# Designing a minibinder against a NUDIX domain protein

How does a small protein grip a surface where leucines sit among lysines? It must cover the hydrocarbon while leaving the charges paired or exposed to water. This site, on a NUDIX domain-containing protein from *Niallia taxi*, poses that problem around the target's C-terminal end.

Target sequence: MNEVFGEKVTNSHYCYRKDVYAVTLLEGKVMTVLNSHGHYFLPGGGVEVGESNLDCLAREVLEETGYTLEKAKYIGNASNYFTSLKNNPIHNDGYFYLTSIGECVQNPMETEYCMEWVDVKKSLSLLIHSHHVWAVKKAALKNL

Starting binder, 64 residues: SRAELENFLVDIVKSLIKDMTEPELLDFQSKNGNEVALVEMSPDATEDEIRAVVREVLDAHEAQ

Structure prediction before any mutation:
Amino acid sequence: MNEVFGEKVTNSHYCYRKDVYAVTLLEGKVMTVLNSHGHYFLPGGGVEVGESNLDCLAREVLEETGYTLEKAKYIGNASNYFTSLKNNPIHNDGYFYLTSIGECVQNPMETEYCMEWVDVKKSLSLLIHSHHVWAVKKAALKNL
Amino acid sequence: SRAELENFLVDIVKSLIKDMTEPELLDFQSKNGNEVALVEMSPDATEDEIRAVVREVLDAHEAQ
């Protein structure tokens, strides 16, 4: 794997997480979610037992933004090594999809997140995780 | 505008090259997915080389 971000601290025991993320581009903006700590993320989350990547993606987008997922095209995989807010070393193994959304069919179920459309160029400095930034860059080449 | 899109894509490719250790295929696609261009980019590519690639890709899409 050539796409690895963050600094892996020697002798740290990293908690592995497989996550899926949506890169939704519309009119020069990318769909993000903003947590209560002011951090910007791509919509997404951890794959549950018995759940496919795309089912997880659709579920997470619906829960976090209230929108249905219409199309998803796989962009790639990238890892990020970071320390969580609870001081846990995390290996986030992210799978990224270029997506289109449908209608807003509910209020977001995740009360700690606020969905925000962010200018793509600004998102490159606002997104907290480096592999999210990488995914937006890759997606931008596929939205000509 | 075309010039703004051109500059934006040049900046994106320059940023992606910084993450590369060896030549990689960059996958350019039209919004609807009907046009696909795979271009091998070296981590050593100059800005002039990057801009030439971006222009060629955009010209091909405009000819549609």
């Amino acid at each position: 794997m050539n796409e690895v971000f963050g600094e892996k601290v020697t002798n740290s025991h990293y908690c592995y997480r497989k996550d899926v993320y949506a890169v939704t581009l519309l009119e020069g903006k990318v769909m993000t979610v903003l947590n209560s700590h002011g951090h910007y993320f791509l919509p997404g989350g951890g794959v549950e037992v018995g759940e496919s990547n795309l089912d997880c993606l659709a579920r997470e987008v619906l829960e976090e933004t209230g929108y249905t997922l219409e199309k998803a095209k796989y962009i790639g995989n990238a890892s990020n090594y970071f320390t969580s807010l609870k001081n846990n070393p995390i290996h986030n193994d992210g799978y990224f999809y270029l997506t289109s959304i449908g209608e807003c069919v509910q209020n977001p179920m995740e009360t700690e997140y606020c969905m925000e459309w962010v200018d793509v160029k600004k998102s490159l400095s606002l997104l907290i995780h480096s592999h999210h930034v990488w995914a937006v860059k890759k997606a931008a080449l596929k939205n000509l | 505008s075309r010039a703004e899109l051109e500059n934006f894509l040049v900046d994106i490719v320059k940023s992606l090259i910084k993450d590369m250790t060896e030549p990689e295929l960059l996958d350019f696609q039209s919004k609807n997915g009907n046009e696909v261009a795979l271009v091998e980019m070296s981590p050593d590519a100059t800005e002039d080389e990057i801009r030439a690639v971006v222009r060629e890709v955009l010209d091909a899409h405009e000819a549609q």

All structures and binding effects here come from computation, not measurement.

The binder's first helix lies against target K121, K137 and L141, while its first strand forms backbone hydrogen bonds with target L141, N143 and L144. Replacements always refer to the binder. Each candidate is built from and compared with the incumbent, the best design so far.

## 1. F28T+Q29W

In the binder's first strand, F28 covers target L141 and L144, while Q29 makes the backbone bonds and also hydrogen-bonds to target K73. The modelled interface deteriorates sharply, and no reliable pose emerges. Shrinking one side chain while enlarging its neighbor may unseat the strand.

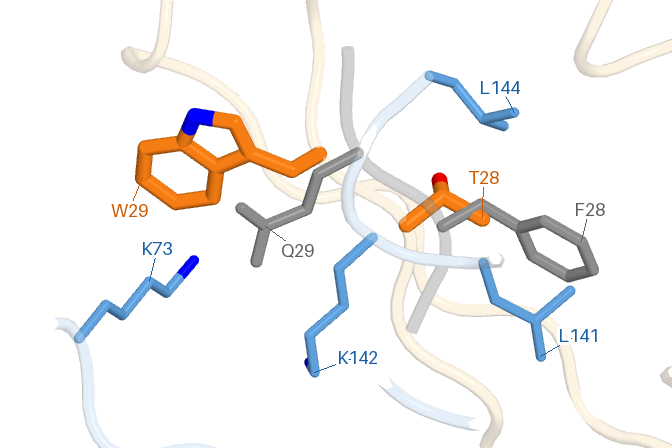
F28T+Q29W near target K73, L141, K142 and L144, with old side chains gray, new ones orange and target residues blue. In every panel, a dashed line is a polar contact in that particular model; only those that persist from model to model count as bonds in the text.

## 2. D19E+L38I

Binder D19, in the first helix, rests against target F5; L38, in the second strand, has no lasting target contact. The pair is predicted to improve binding greatly and is carried forward. E19 forms a salt bridge with target K137, and binder V36 now meets target L144. I38 stays off the interface. Charge pairing or altered internal packing could contribute, but their shares are unknown.

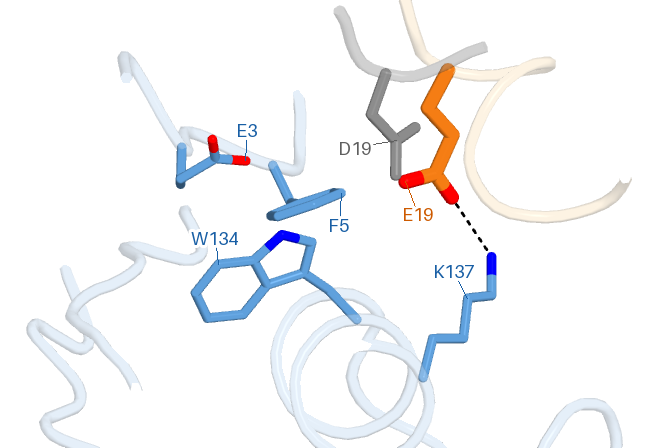
D19E beside target E3, F5, W134 and K137.

## 3. Q29W+S30R

Binder Q29 bonds to target K73 and the terminal backbone; S30, in the following loop, only grazes target K142, N143 and L144. These replacements are expected to hurt badly. The binder's placement becomes uncertain, perhaps because two large side chains crowd the strand's end.

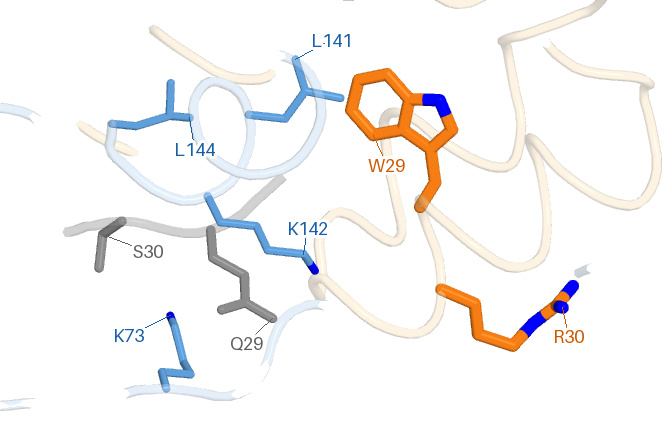
Q29W+S30R overlaid on the incumbent's pose, with target K73, L141, K142 and L144.

## 4. S15G+F28K

The binder's helical S15 hydrogen-bonds to target K137, and F28 lies on target L141. Modelled binding is severely impaired, with no dependable pose. Glycine removes a hydroxyl and tends to loosen helices, while lysine brings charge to a nonpolar contact. Either could be responsible.

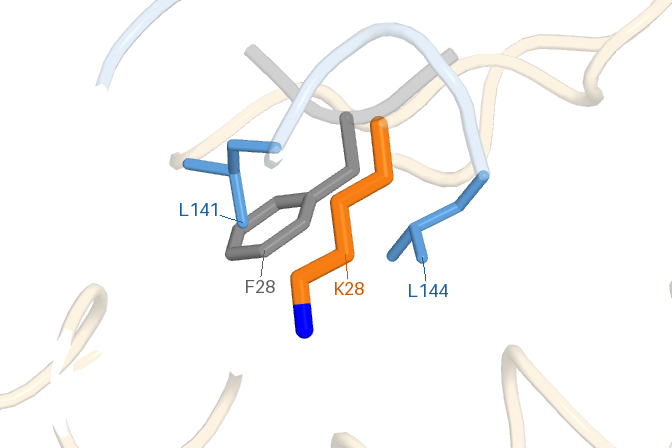
F28K beside target L141 and L144.

## 5. L16Y+Q29Y

Binder L16, in the first helix, touches target K137 and L141, and Q29 reaches target K73. The modelled interface deteriorates greatly. Y29 keeps the backbone bonds but loses the K73 bond. Y16 contacts target K137 and K138, and both it and binder I12 lose L141. Although binder S15 gains a backbone-mediated bond to K137, the bulky rings probably spoil the fit around L141.

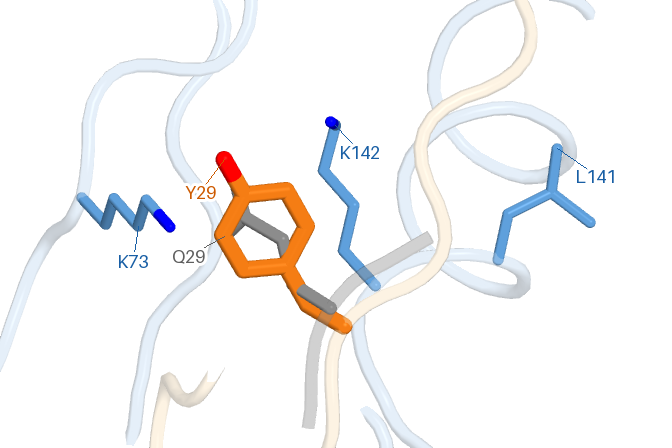
Q29Y among target K73, L141 and K142.

## 6. F8A+L9Q

Early in the binder's first helix, F8 nestles against target V120, K121 and A140, and L9 meets target L144. The combination is expected to hurt. A8 loses the ring's contacts. Q9 still touches L144 and hydrogen-bonds to the A140 backbone, and binder L58 reaches L144. These gains apparently cannot repay the lost nonpolar burial.

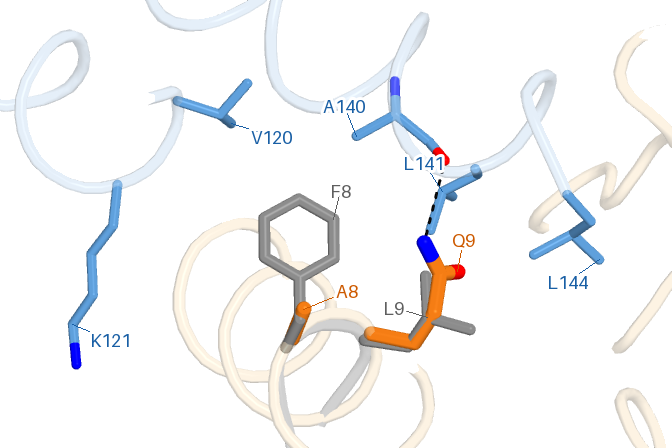
F8A+L9Q with target V120, K121, A140, L141 and L144.

## 7. Q29Y+M41F

Binder Q29 bonds to target K73 and three backbone positions; M41, in the second strand, sits off the interface. This candidate is predicted to impair binding substantially. Y29 leans on target K73 and K142 but loses the hydrogen bonds to K73 and N143, while binder L16 leaves target L141. F41 gains no contact. Aromatic bulk at 29 is again suspect, though not isolated.

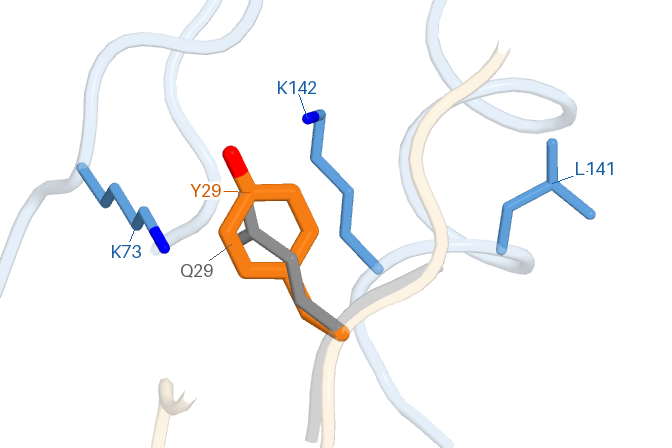
Q29Y alongside target K73, L141 and K142.

## 8. I17V+V36I

Binder I17, in the first helix, makes no persistent target contact; V36, in the second strand, touches target L144. The modelled interface improves, giving a new incumbent with both replacements. I36 retains L144, V17 remains off the interface, and binder E24 picks up target M1. Isoleucine's extra carbon may fit L144 more snugly, although V17 could also contribute.

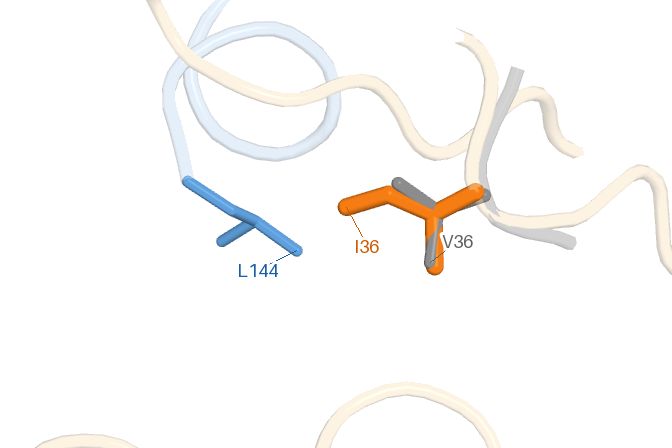
V36I next to target L144.

## 9. E22R+E24Q

Binder E22, in a loop, and E24, in the first strand, both touch target M1. E24 also lies near the like-charged target E3. Predicted binding is essentially unchanged, so the incumbent stays. Q24 hydrogen-bonds to E3, but neither new residue retains M1. Relieved repulsion may offset lost packing, or this edge may matter little.

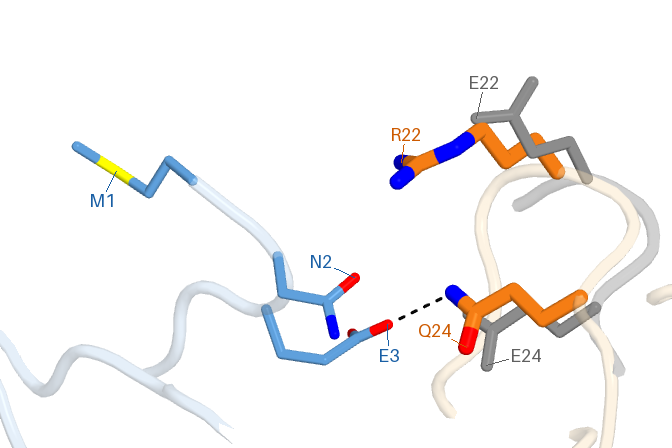
E22R+E24Q near target M1, N2 and E3.

## 10. F28I+H61Y

Binder F28 spans target L141 and L144, and H61, in the second helix, also touches L144. Together the replacements are predicted to impair binding. Both keep their partners, while binder E24 loses target M1. The contacts explain little, though branched isoleucine may cover the leucines less fully than a ring.

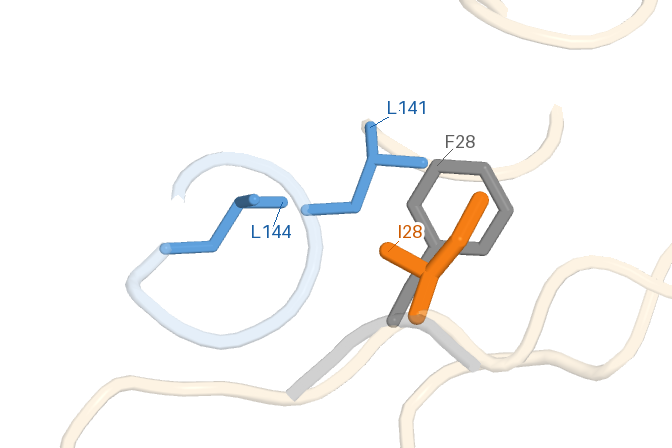
F28I with target L141 and L144.

## 11. V17L+E19D

Binder V17 lies off the interface, while E19 now both touches target F5 and pairs with target K137. The modelled interface holds roughly steady, and neither replacement is kept. D19 preserves both contacts and L17 adds none. Binder S15 gains a backbone-mediated bond to K137, and E24 loses target M1. Either acid can apparently make the bridge here, which cautions against crediting candidate 2 to glutamate's length alone.

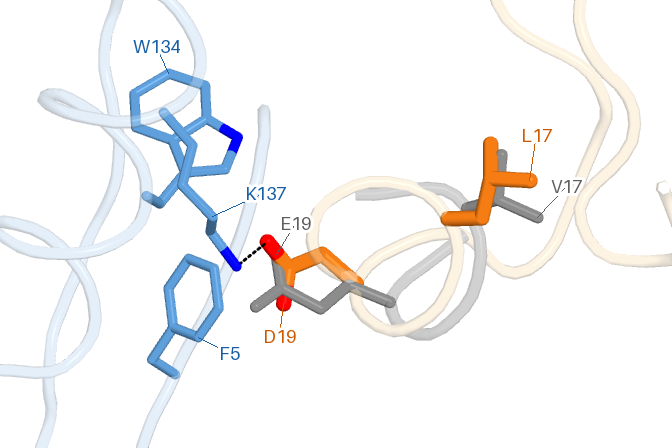
V17L+E19D, with target F5, W134 and K137.

## 12. F28S+S30A

Binder F28 shields target L141 and L144, while S30 brushes the target's last residues. This pair is expected to hurt considerably, and no trustworthy complex results. The likelier cause is exchanging a large nonpolar ring for a small polar group.

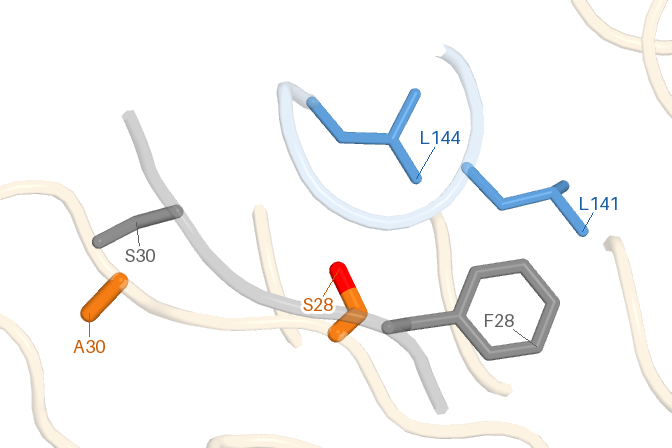
F28S+S30A near target L141 and L144.

## 13. I12D+F28M

Binder I12, in the first helix, contacts target K137 and L141; F28 meets L141 and L144. The prediction is a large loss of binding, with the pose left unresolved. Despite the nearby lysine, aspartate probably pays heavily for burial beside leucine. Flexible methionine may also substitute poorly for the ring.

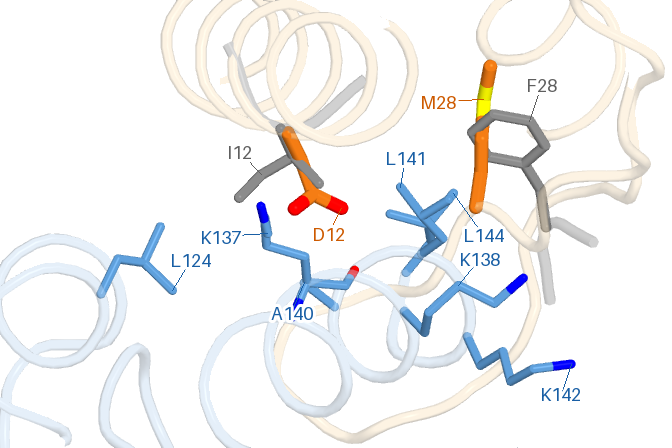
I12D+F28M overlaid on the incumbent's pose, with target L124, K137, K138, A140, L141, K142 and L144.

## 14. S30F+G33P

In the binder's loop, S30 skims target K142, N143 and L144, and G33 only lightly meets target K73. The modelled interface deteriorates markedly. F30 settles on L144, and P33 has no stable contact. Binder Q29 loses its backbone bond to N143, K31 loses N143, and I36 loses L144. The ring may displace its neighbors, or proline may distort the loop.

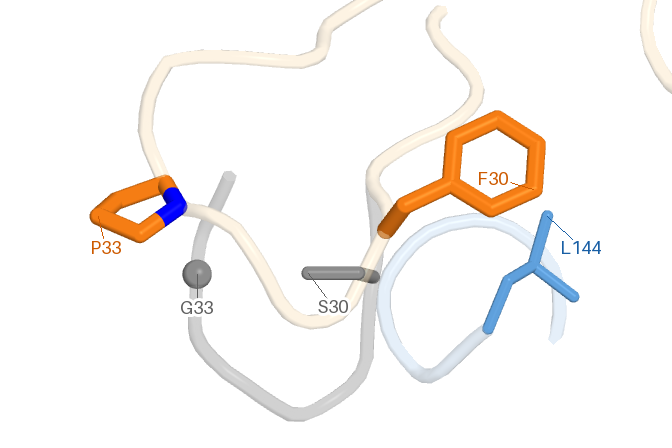
S30F+G33P near target L144.

## 15. L9F+L16S

Both positions lie in the binder's first helix: L9 touches target L144, and L16 rests on target K137 and K138. The replacements are predicted to impair binding severely, leaving no credible pose. Phenylalanine may crowd L144, while serine offers little to the lysines' hydrocarbon stems.

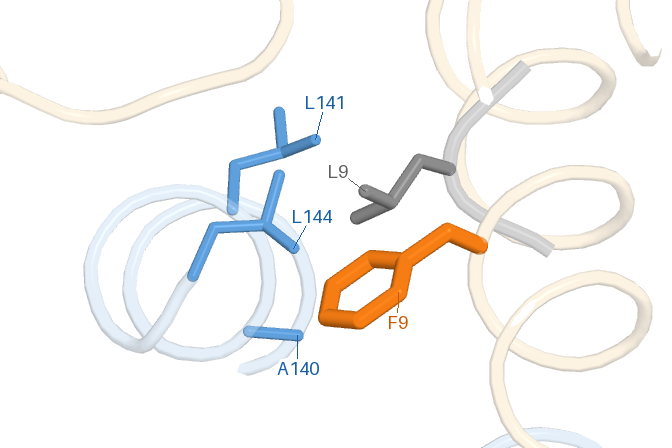
L9F with target A140, L141 and L144.

## 16. T21K+Q29R

Binder T21 sits in a loop off the interface; Q29 bonds to target K73 and the terminal backbone. Little change in binding is expected, and the incumbent stands. K21 makes no lasting contact, and binder K31 gains packing against target L144. R29 loses the K73 bond and brings positive charge near target K73 and K142, yet keeps every backbone bond. This suggests that the K73 bond is dispensable and that a flexible side chain fits where rings struggle.

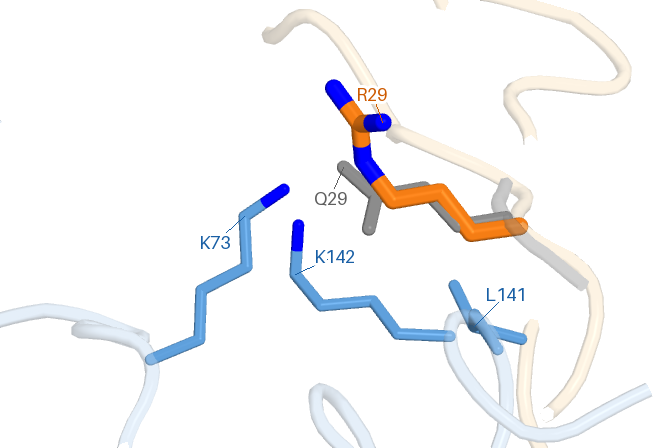
Q29R among target K73, L141 and K142.

## What the predictions favor

The best design is candidate 8, carrying I17V+D19E+V36I+L38I. It has a confidently modelled interface and is predicted to bind far better than the start.

Final sequence: SRAELENFLVDIVKSLVKEMTEPELLDFQSKNGNEIAIVEMSPDATEDEIRAVVREVLDAHEAQ

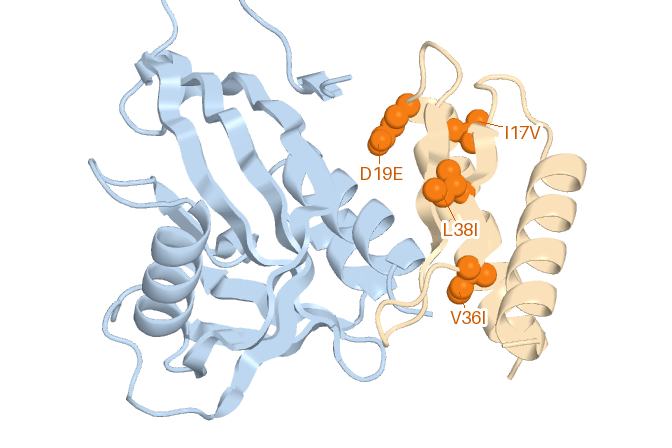
The final complex, with the target pale blue, the binder pale orange and side chains that differ from the start as orange spheres.

Because replacements come in pairs, preferences at single positions remain inferences. The predictions favor nonpolar cover for target L141 and L144: phenylalanine at binder position 28, with aliphatic residues at 9, 12 and 36. Binder F8 covers target V120 and A140, and L16 lies along target K137 and K138.

Around this core, binder acids at 11, 19 and 27 pair with target K121, K137 and K142, respectively, and S15 hydrogen-bonds to K137. Only the acid at 19 is varied, and either length appears acceptable. The backbone of binder residues 29 and 31 holds the target's tail, with glutamine or arginine tolerated at 29.

The predictions argue against aromatic residues at binder position 29, polar or charged substitutes for the nonpolar core, and bulk or rigidity in the loop at 30 and 33.